# A helical minibinder against muconolactone delta-isomerase

The starting design was an 88-residue minibinder that laid its first two helices across a largely helical face of muconolactone delta-isomerase, with its third helix reaching one edge of the site. Every structure and outcome described here was computed rather than measured.

Target sequence: MLFHVRMDVHIPLDMPADKANEIKAVEKAYSQDLQRQGKWRHIWRITGQYSNISIFDVESNEELHNILQGLPLYPYMNIEVMALNRHPSSVRDDDS

Starting binder sequence: SNNINNNILAAVYAFARELESEPYPEQEKSLEYVIDIYEDRYKMLKRQIKKAKDKDERRRLEDRAEMVGDAIDELEKRLKKVRKKLKQ

Structure prediction before any mutation:
């Protein structure tokens, strides 16, 4: 099942920079592991913002929910989710 | 509980592997920061478990708390090893 996910990240301004860099390093490891599994299919920077648009390929809403709530930066995120279906006009295999 | 899909623990392993290239004082500081982050997450999960009225939601929160606890345990094991090296 495909999901479009927008993540907007707002790390508190008073967090020490070294601490913020460490949580970002763990976040990167978390995301890259899920990308290698094929579950986090795409991730793009939203230009000019500390935000991403991502496509997830997971088996259920429950799996996506657990992945998102497991993110190291989850407490500092606003997350928007849209469930996707293949469009009847689609010609690309990876639109499924 | 099934820990095969513990993505938090997997991320901790990858993070710790990258950290091994740093001097021991930097390893100690980085491990302490990440432990603090996950301890705060664990405390938040415990509060959510206490407030959960739905049985299935409470079980999901408990499973997640266990996953975070396992990650903290791994990080603490590594911190103990690093601190032992710093005393040598």

The binder's first helix rested against target Ala25, Val26, Ala29 and Tyr30. Its second ran from the target's charged Asp18, Lys19 and Glu22, past Ile23 and Val26, to the loop around Pro72. Its third met target Glu62, Asn66 and Gln69. Each mutant was made by changing the binder that was then the running best, initially this one.

## The surface around target Val26

The first mutant changed alanine 11, which sat against target Ala29 and Tyr30, to methionine. Relative to the running best, this was predicted to disfavor complex formation. No reliable pose emerged, but the longer side chain probably lacked room.

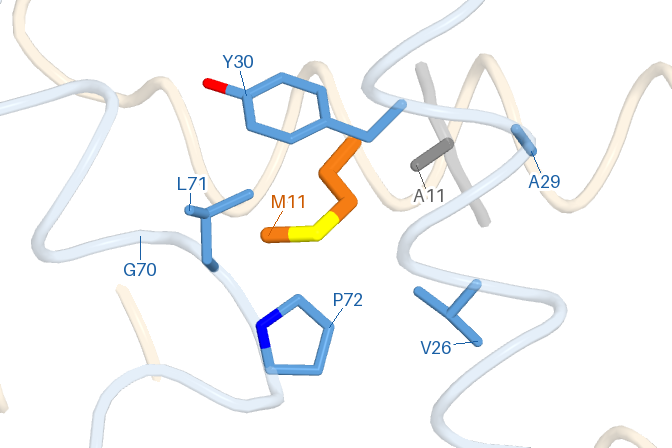
Alanine 11 to methionine, with the old side chain in gray, the new one in orange and target residues, including Ala29 and Tyr30, in blue. The close-ups each come from a single predicted structure, whose polar contacts are dashed; a bond that most other predictions lack is treated as absent in the text.

Tyrosine 38, which leaned on target Val26, was changed to alanine. Incorporating this was expected to reduce affinity sharply. The binder could not be placed with confidence, and removing the ring may have left a hollow in the interface.

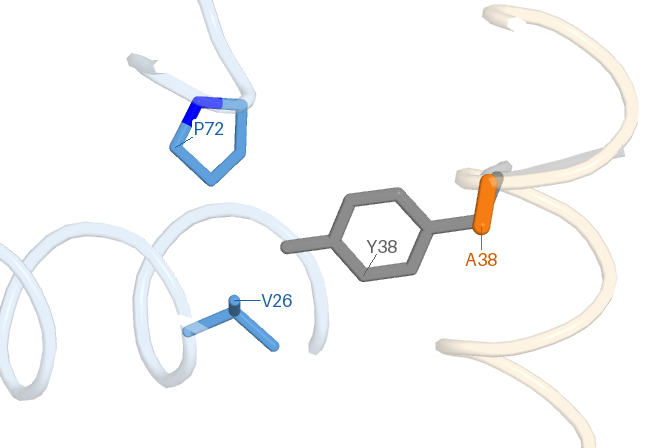
Tyrosine 38 to alanine, beside target Val26 and Pro72.

A double mutant combined phenylalanine 15 to asparagine with tyrosine 38 to phenylalanine. Both original rings touched target Val26, and Phe15 also reached target Glu22 and Ala25. Predicted engagement waned greatly, leaving no trustworthy pose. Lost nonpolar packing at position 15 was a plausible cause, though this mutant could not separate the two changes.

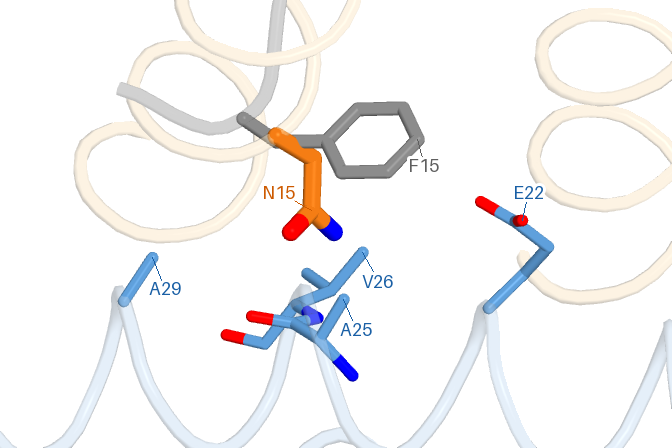
Phenylalanine 15 to asparagine, laid onto the earlier design's pose, with target Glu22, Ala25, Val26 and Ala29.

Alanine 11, next to target Ala29 and Tyr30, was then changed to tyrosine. In the prediction, this mutant bound far less strongly than the running best. Its placement was uncertain, but as with methionine, crowding seemed likely.

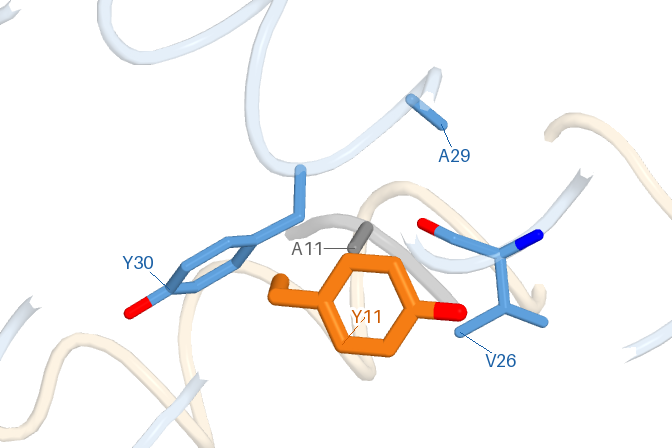
Alanine 11 to tyrosine, with target Val26, Ala29 and Tyr30.

Valine 34, another neighbor of target Val26, became threonine. The change was computed to disfavor the complex heavily, and no dependable pose resulted. Threonine has nearly valine's shape, so the likely cost was burying a hydroxyl where a methyl had been.

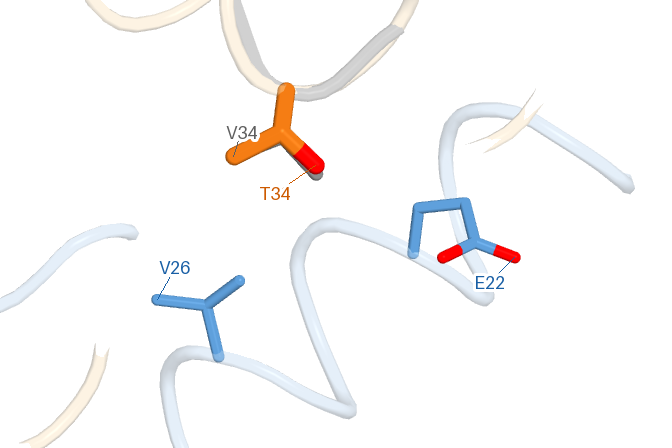
Valine 34 to threonine, superimposed on the earlier design's pose, near target Glu22 and Val26.

## The edge near target Asp18

Lysine 29, which formed a salt bridge with target Asp18, was changed to asparagine. Predicted affinity stayed about the same, and the starting design remained the running best. Asn29 held no lasting target contact. Elsewhere, binder Asp40 gained a salt bridge to target Lys19, while binder Ala11 lost its contact with target Ala29 and binder Arg41 its hydrogen bond to target Pro72. The original salt bridge was apparently dispensable.

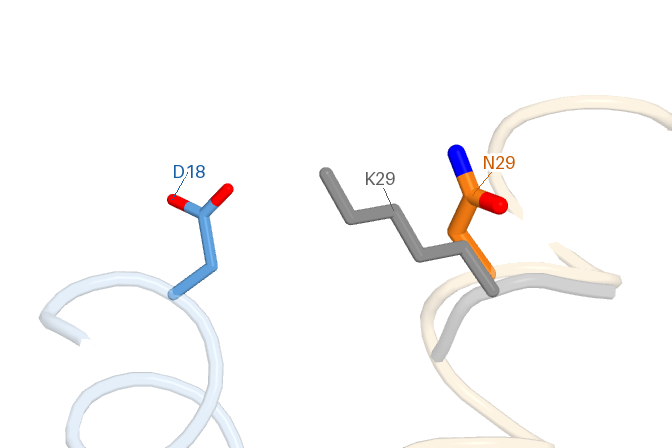
Lysine 29 to asparagine, with target Asp18.

The next mutant paired alanine 10 to asparagine with lysine 29 to leucine. Ala10 only grazed target Asp33, while Lys29 paired with target Asp18. Modelled engagement intensified, and both changes entered the running best. Asn10 still just brushed target Asp33 and Leu29 had no steady partner, although binder Val34 now also reached target Glu22. These contacts did not readily explain the gain, and neither change could be credited alone.

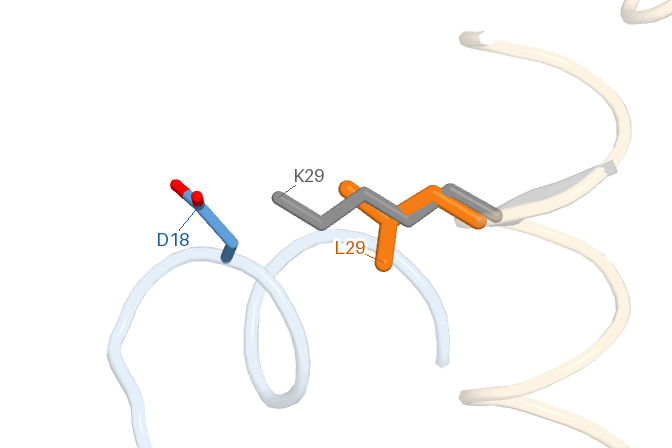
Lysine 29 to leucine, with target Asp18.

Tyrosine 33, which lay across target Asp18, Lys19 and Glu22, became arginine. This mutant was predicted to bind less strongly than the running best. Arg33 formed salt bridges with both acids but kept its packing only against Glu22, and binder Ala11 and Ser30 each lost some packing. Exposed charge pairs compete with water, and these probably could not replace the ring's broad contact.

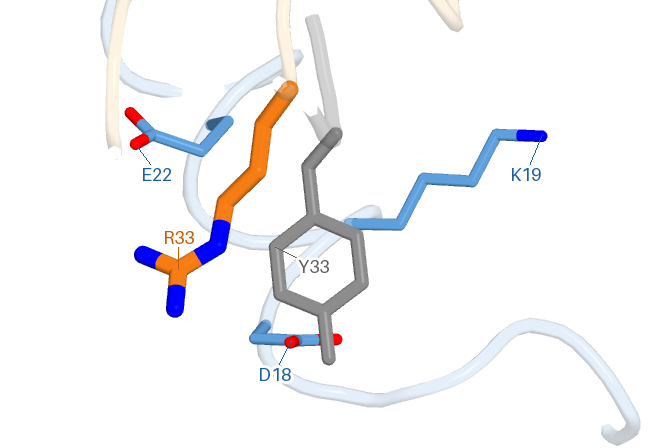
Tyrosine 33 to arginine, beside target Asp18, Lys19 and Glu22.

## Across the face, from target Gly70 to Lys19

Isoleucine 8, which rested on target Gly70 in the running best, was changed to glutamine. In the model, this strongly disfavored complex formation. Gln8 kept the contact and added a hydrogen bond to the glycine's backbone, but binder Ala11, Ser30 and Val34 all lost packing. The nonpolar isoleucine may have helped seat the helices.

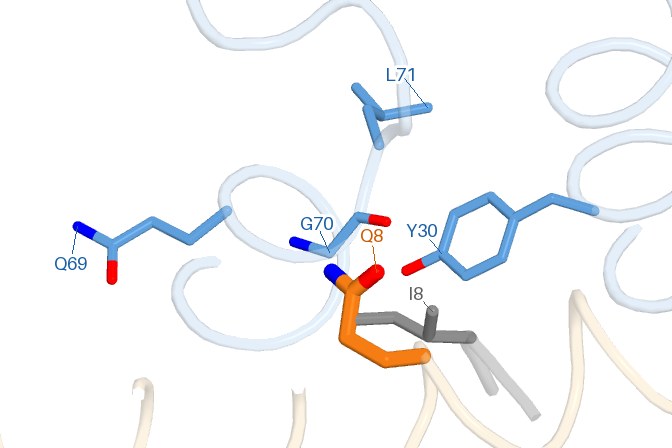
Isoleucine 8 to glutamine, with target Tyr30, Gln69, Gly70 and Leu71.

Aspartate 36, the salt-bridge partner of target Lys19, became tyrosine. This was expected to cut affinity severely. With no reliable pose to inspect, lost charge and added bulk both remained possible causes.

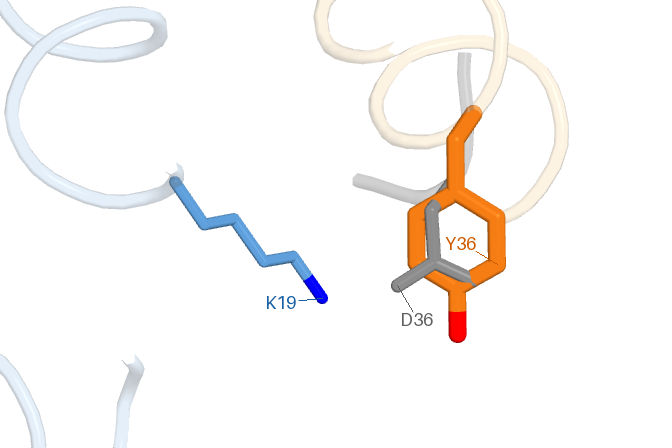
Aspartate 36 to tyrosine, near target Lys19.

Phenylalanine 15, now lying against target Ala25 and Val26, was changed to leucine. Computed engagement fell steeply. Leu15 only skimmed those residues and target Ala29, and binder Val34 lost its contact with target Glu22. Being nonpolar was apparently not enough without the ring's reach and flat surface.

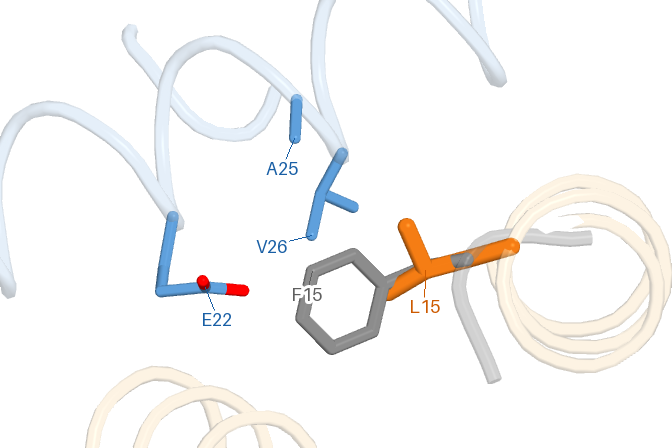
Phenylalanine 15 to leucine, with target Glu22, Ala25 and Val26.

Serine 30 to threonine came together with arginine 64 to lysine. Ser30 had packed against and hydrogen-bonded to target Glu22, and Arg64 had done the same with target Gln69. The mutant was predicted to bind much less strongly than the running best, and its pose was unresolved. Threonine's extra methyl might have crowded target Glu22, but neither change was tested alone.

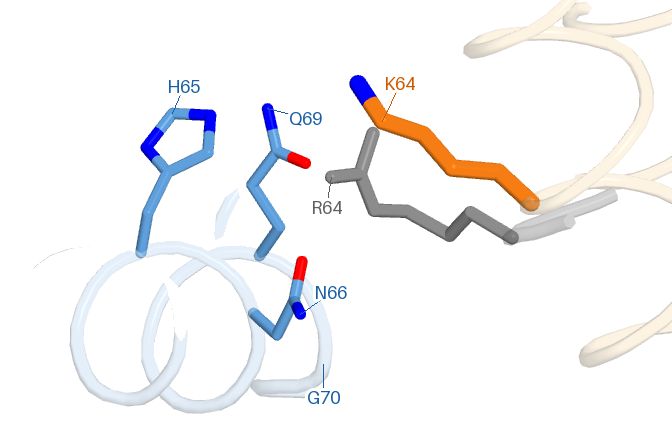
Arginine 64 to lysine, with target His65, Asn66, Gln69 and Gly70.

Arginine 41, which hydrogen-bonded to the backbone of target Gln69 and Leu71 and lay against target Pro75, became methionine. The calculation indicated that this greatly disfavored the complex. Met41 made only glancing contacts along target Gln69 to Pro72. The backbone carbonyls there probably needed the hydrogen-bond donors that arginine's side chain offers and methionine's lacks.

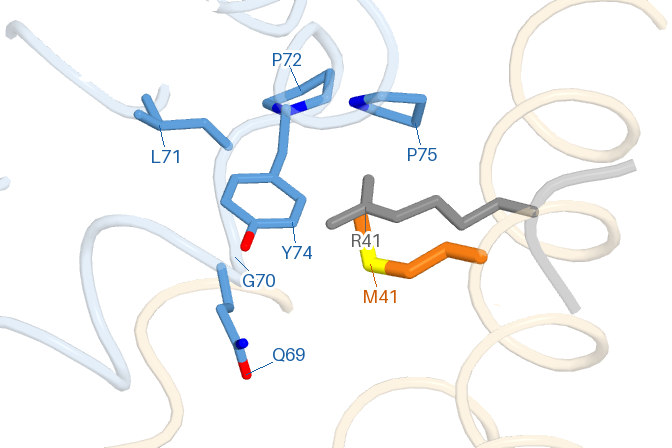
Arginine 41 to methionine, with target residues including Gln69, Leu71, Pro72 and Pro75.

Aspartate 36, still paired with target Lys19, was next changed to leucine. This was predicted to reduce affinity. Leu36 found no stable contact, and binder Ser30 and Val34 stopped packing against target Glu22. Taken with the tyrosine mutant, this suggested that the negative charge itself mattered.

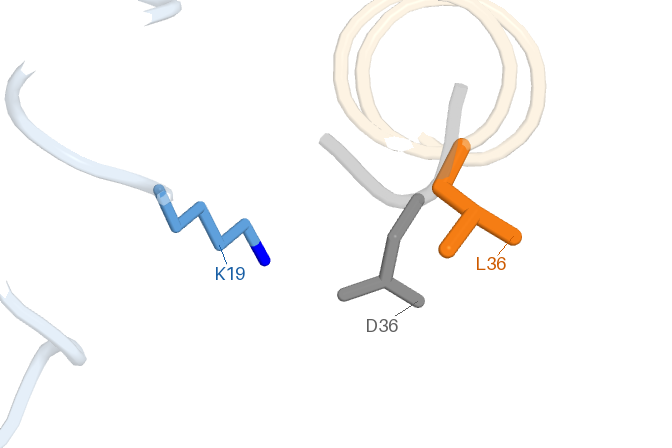
Aspartate 36 to leucine, near target Lys19.

## The center and its polar flanks

Tyrosine 38, against target Val26, was changed to phenylalanine, this time alone. Predicted engagement strengthened, and the mutant became the running best. Phe38 packed against target Ile23 and Pro72 instead, so shedding the hydroxyl probably let the ring settle between these nonpolar residues. That also pointed to Asn15 as the liability in the earlier double mutant, although the backgrounds differed.

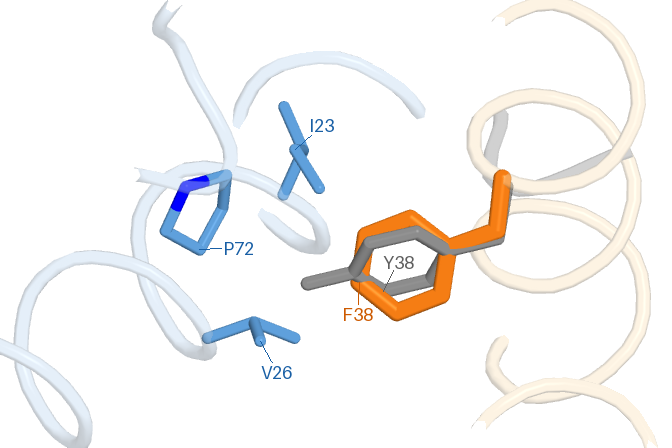
Tyrosine 38 to phenylalanine, with target Ile23, Val26 and Pro72.

Aspartate 36 to tryptophan was combined with arginine 60 to leucine, replacing the salt-bridge partners of target Lys19 and Glu62, respectively. Modelled binding was far weaker than for the running best, with no convincing pose. This fitted the other results at position 36, but the share due to position 60 remained unknown.

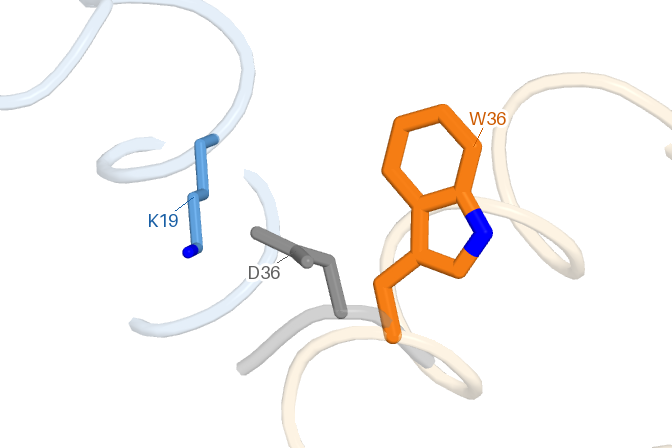
Aspartate 36 to tryptophan, near target Lys19.

Arginine 64, which lay against target Gln69 and hydrogen-bonded to it, became leucine. Relative to the running best, this was predicted to favor complex formation, and it was kept. Leu64 retained the packing without the hydrogen bond, and binder Arg41 gained contact with target Tyr74. A shorter, less flexible side chain may have provided that packing at a lower cost.

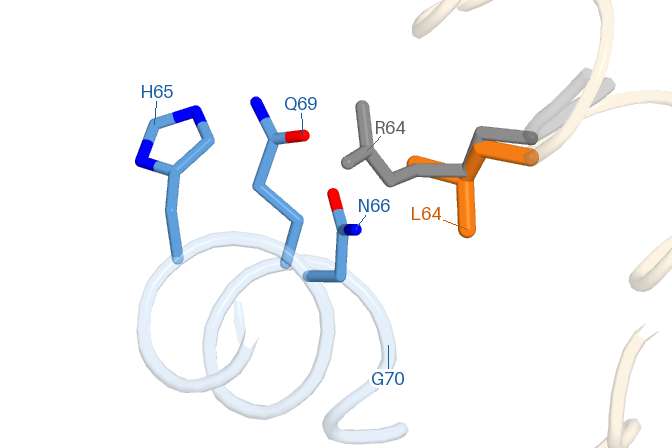
Arginine 64 to leucine, with target His65, Asn66, Gln69 and Gly70.

## The whole interface

The best design carried alanine 10 to asparagine, lysine 29 to leucine, tyrosine 38 to phenylalanine and arginine 64 to leucine. It ranked far above the start in predicted binding, and its interface was modelled with confidence.

Final binder sequence: SNNINNNILNAVYAFARELESEPYPEQELSLEYVIDIFEDRYKMLKRQIKKAKDKDERRRLEDLAEMVGDAIDELEKRLKKVRKKLKQ

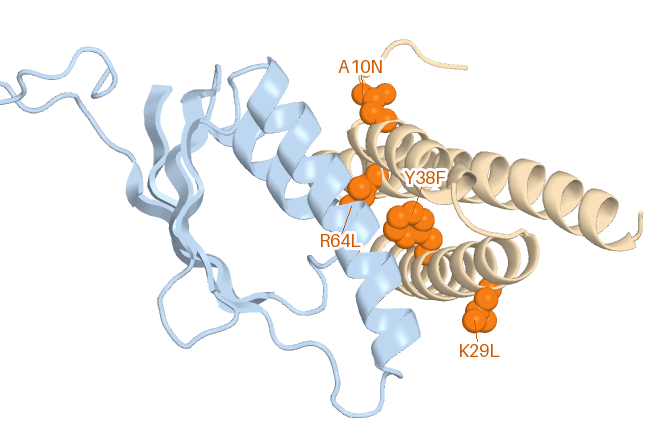
The final complex, with the target in pale blue, the binder in pale orange and the side chains that differ from the start as orange spheres.

The predictions favored a binder with a closely fitted nonpolar center: Phe15 and Val34 around target Val26, Phe38 against target Ile23 and Pro72, Ile8 on target Gly70, and a small Ala11 against target Ala29 and Tyr30. Around that center, they favored Asp36 opposite target Lys19 and Arg41 donating hydrogen bonds to the backbone of target Gln69 and Leu71. Other polar target residues seemed better served by packing, from binder Tyr33 across the charged edge and binder Leu64 against target Gln69. Binder position 29 appeared to need no salt bridge.

On this computed evidence, a binder should avoid bulk at position 11, polar replacements at 8 and 34, and loss of the rings at 15, 33 and 38, the acid at 36 or the arginine at 41. A new hydrogen bond or salt bridge was not favored when it came at the expense of packing.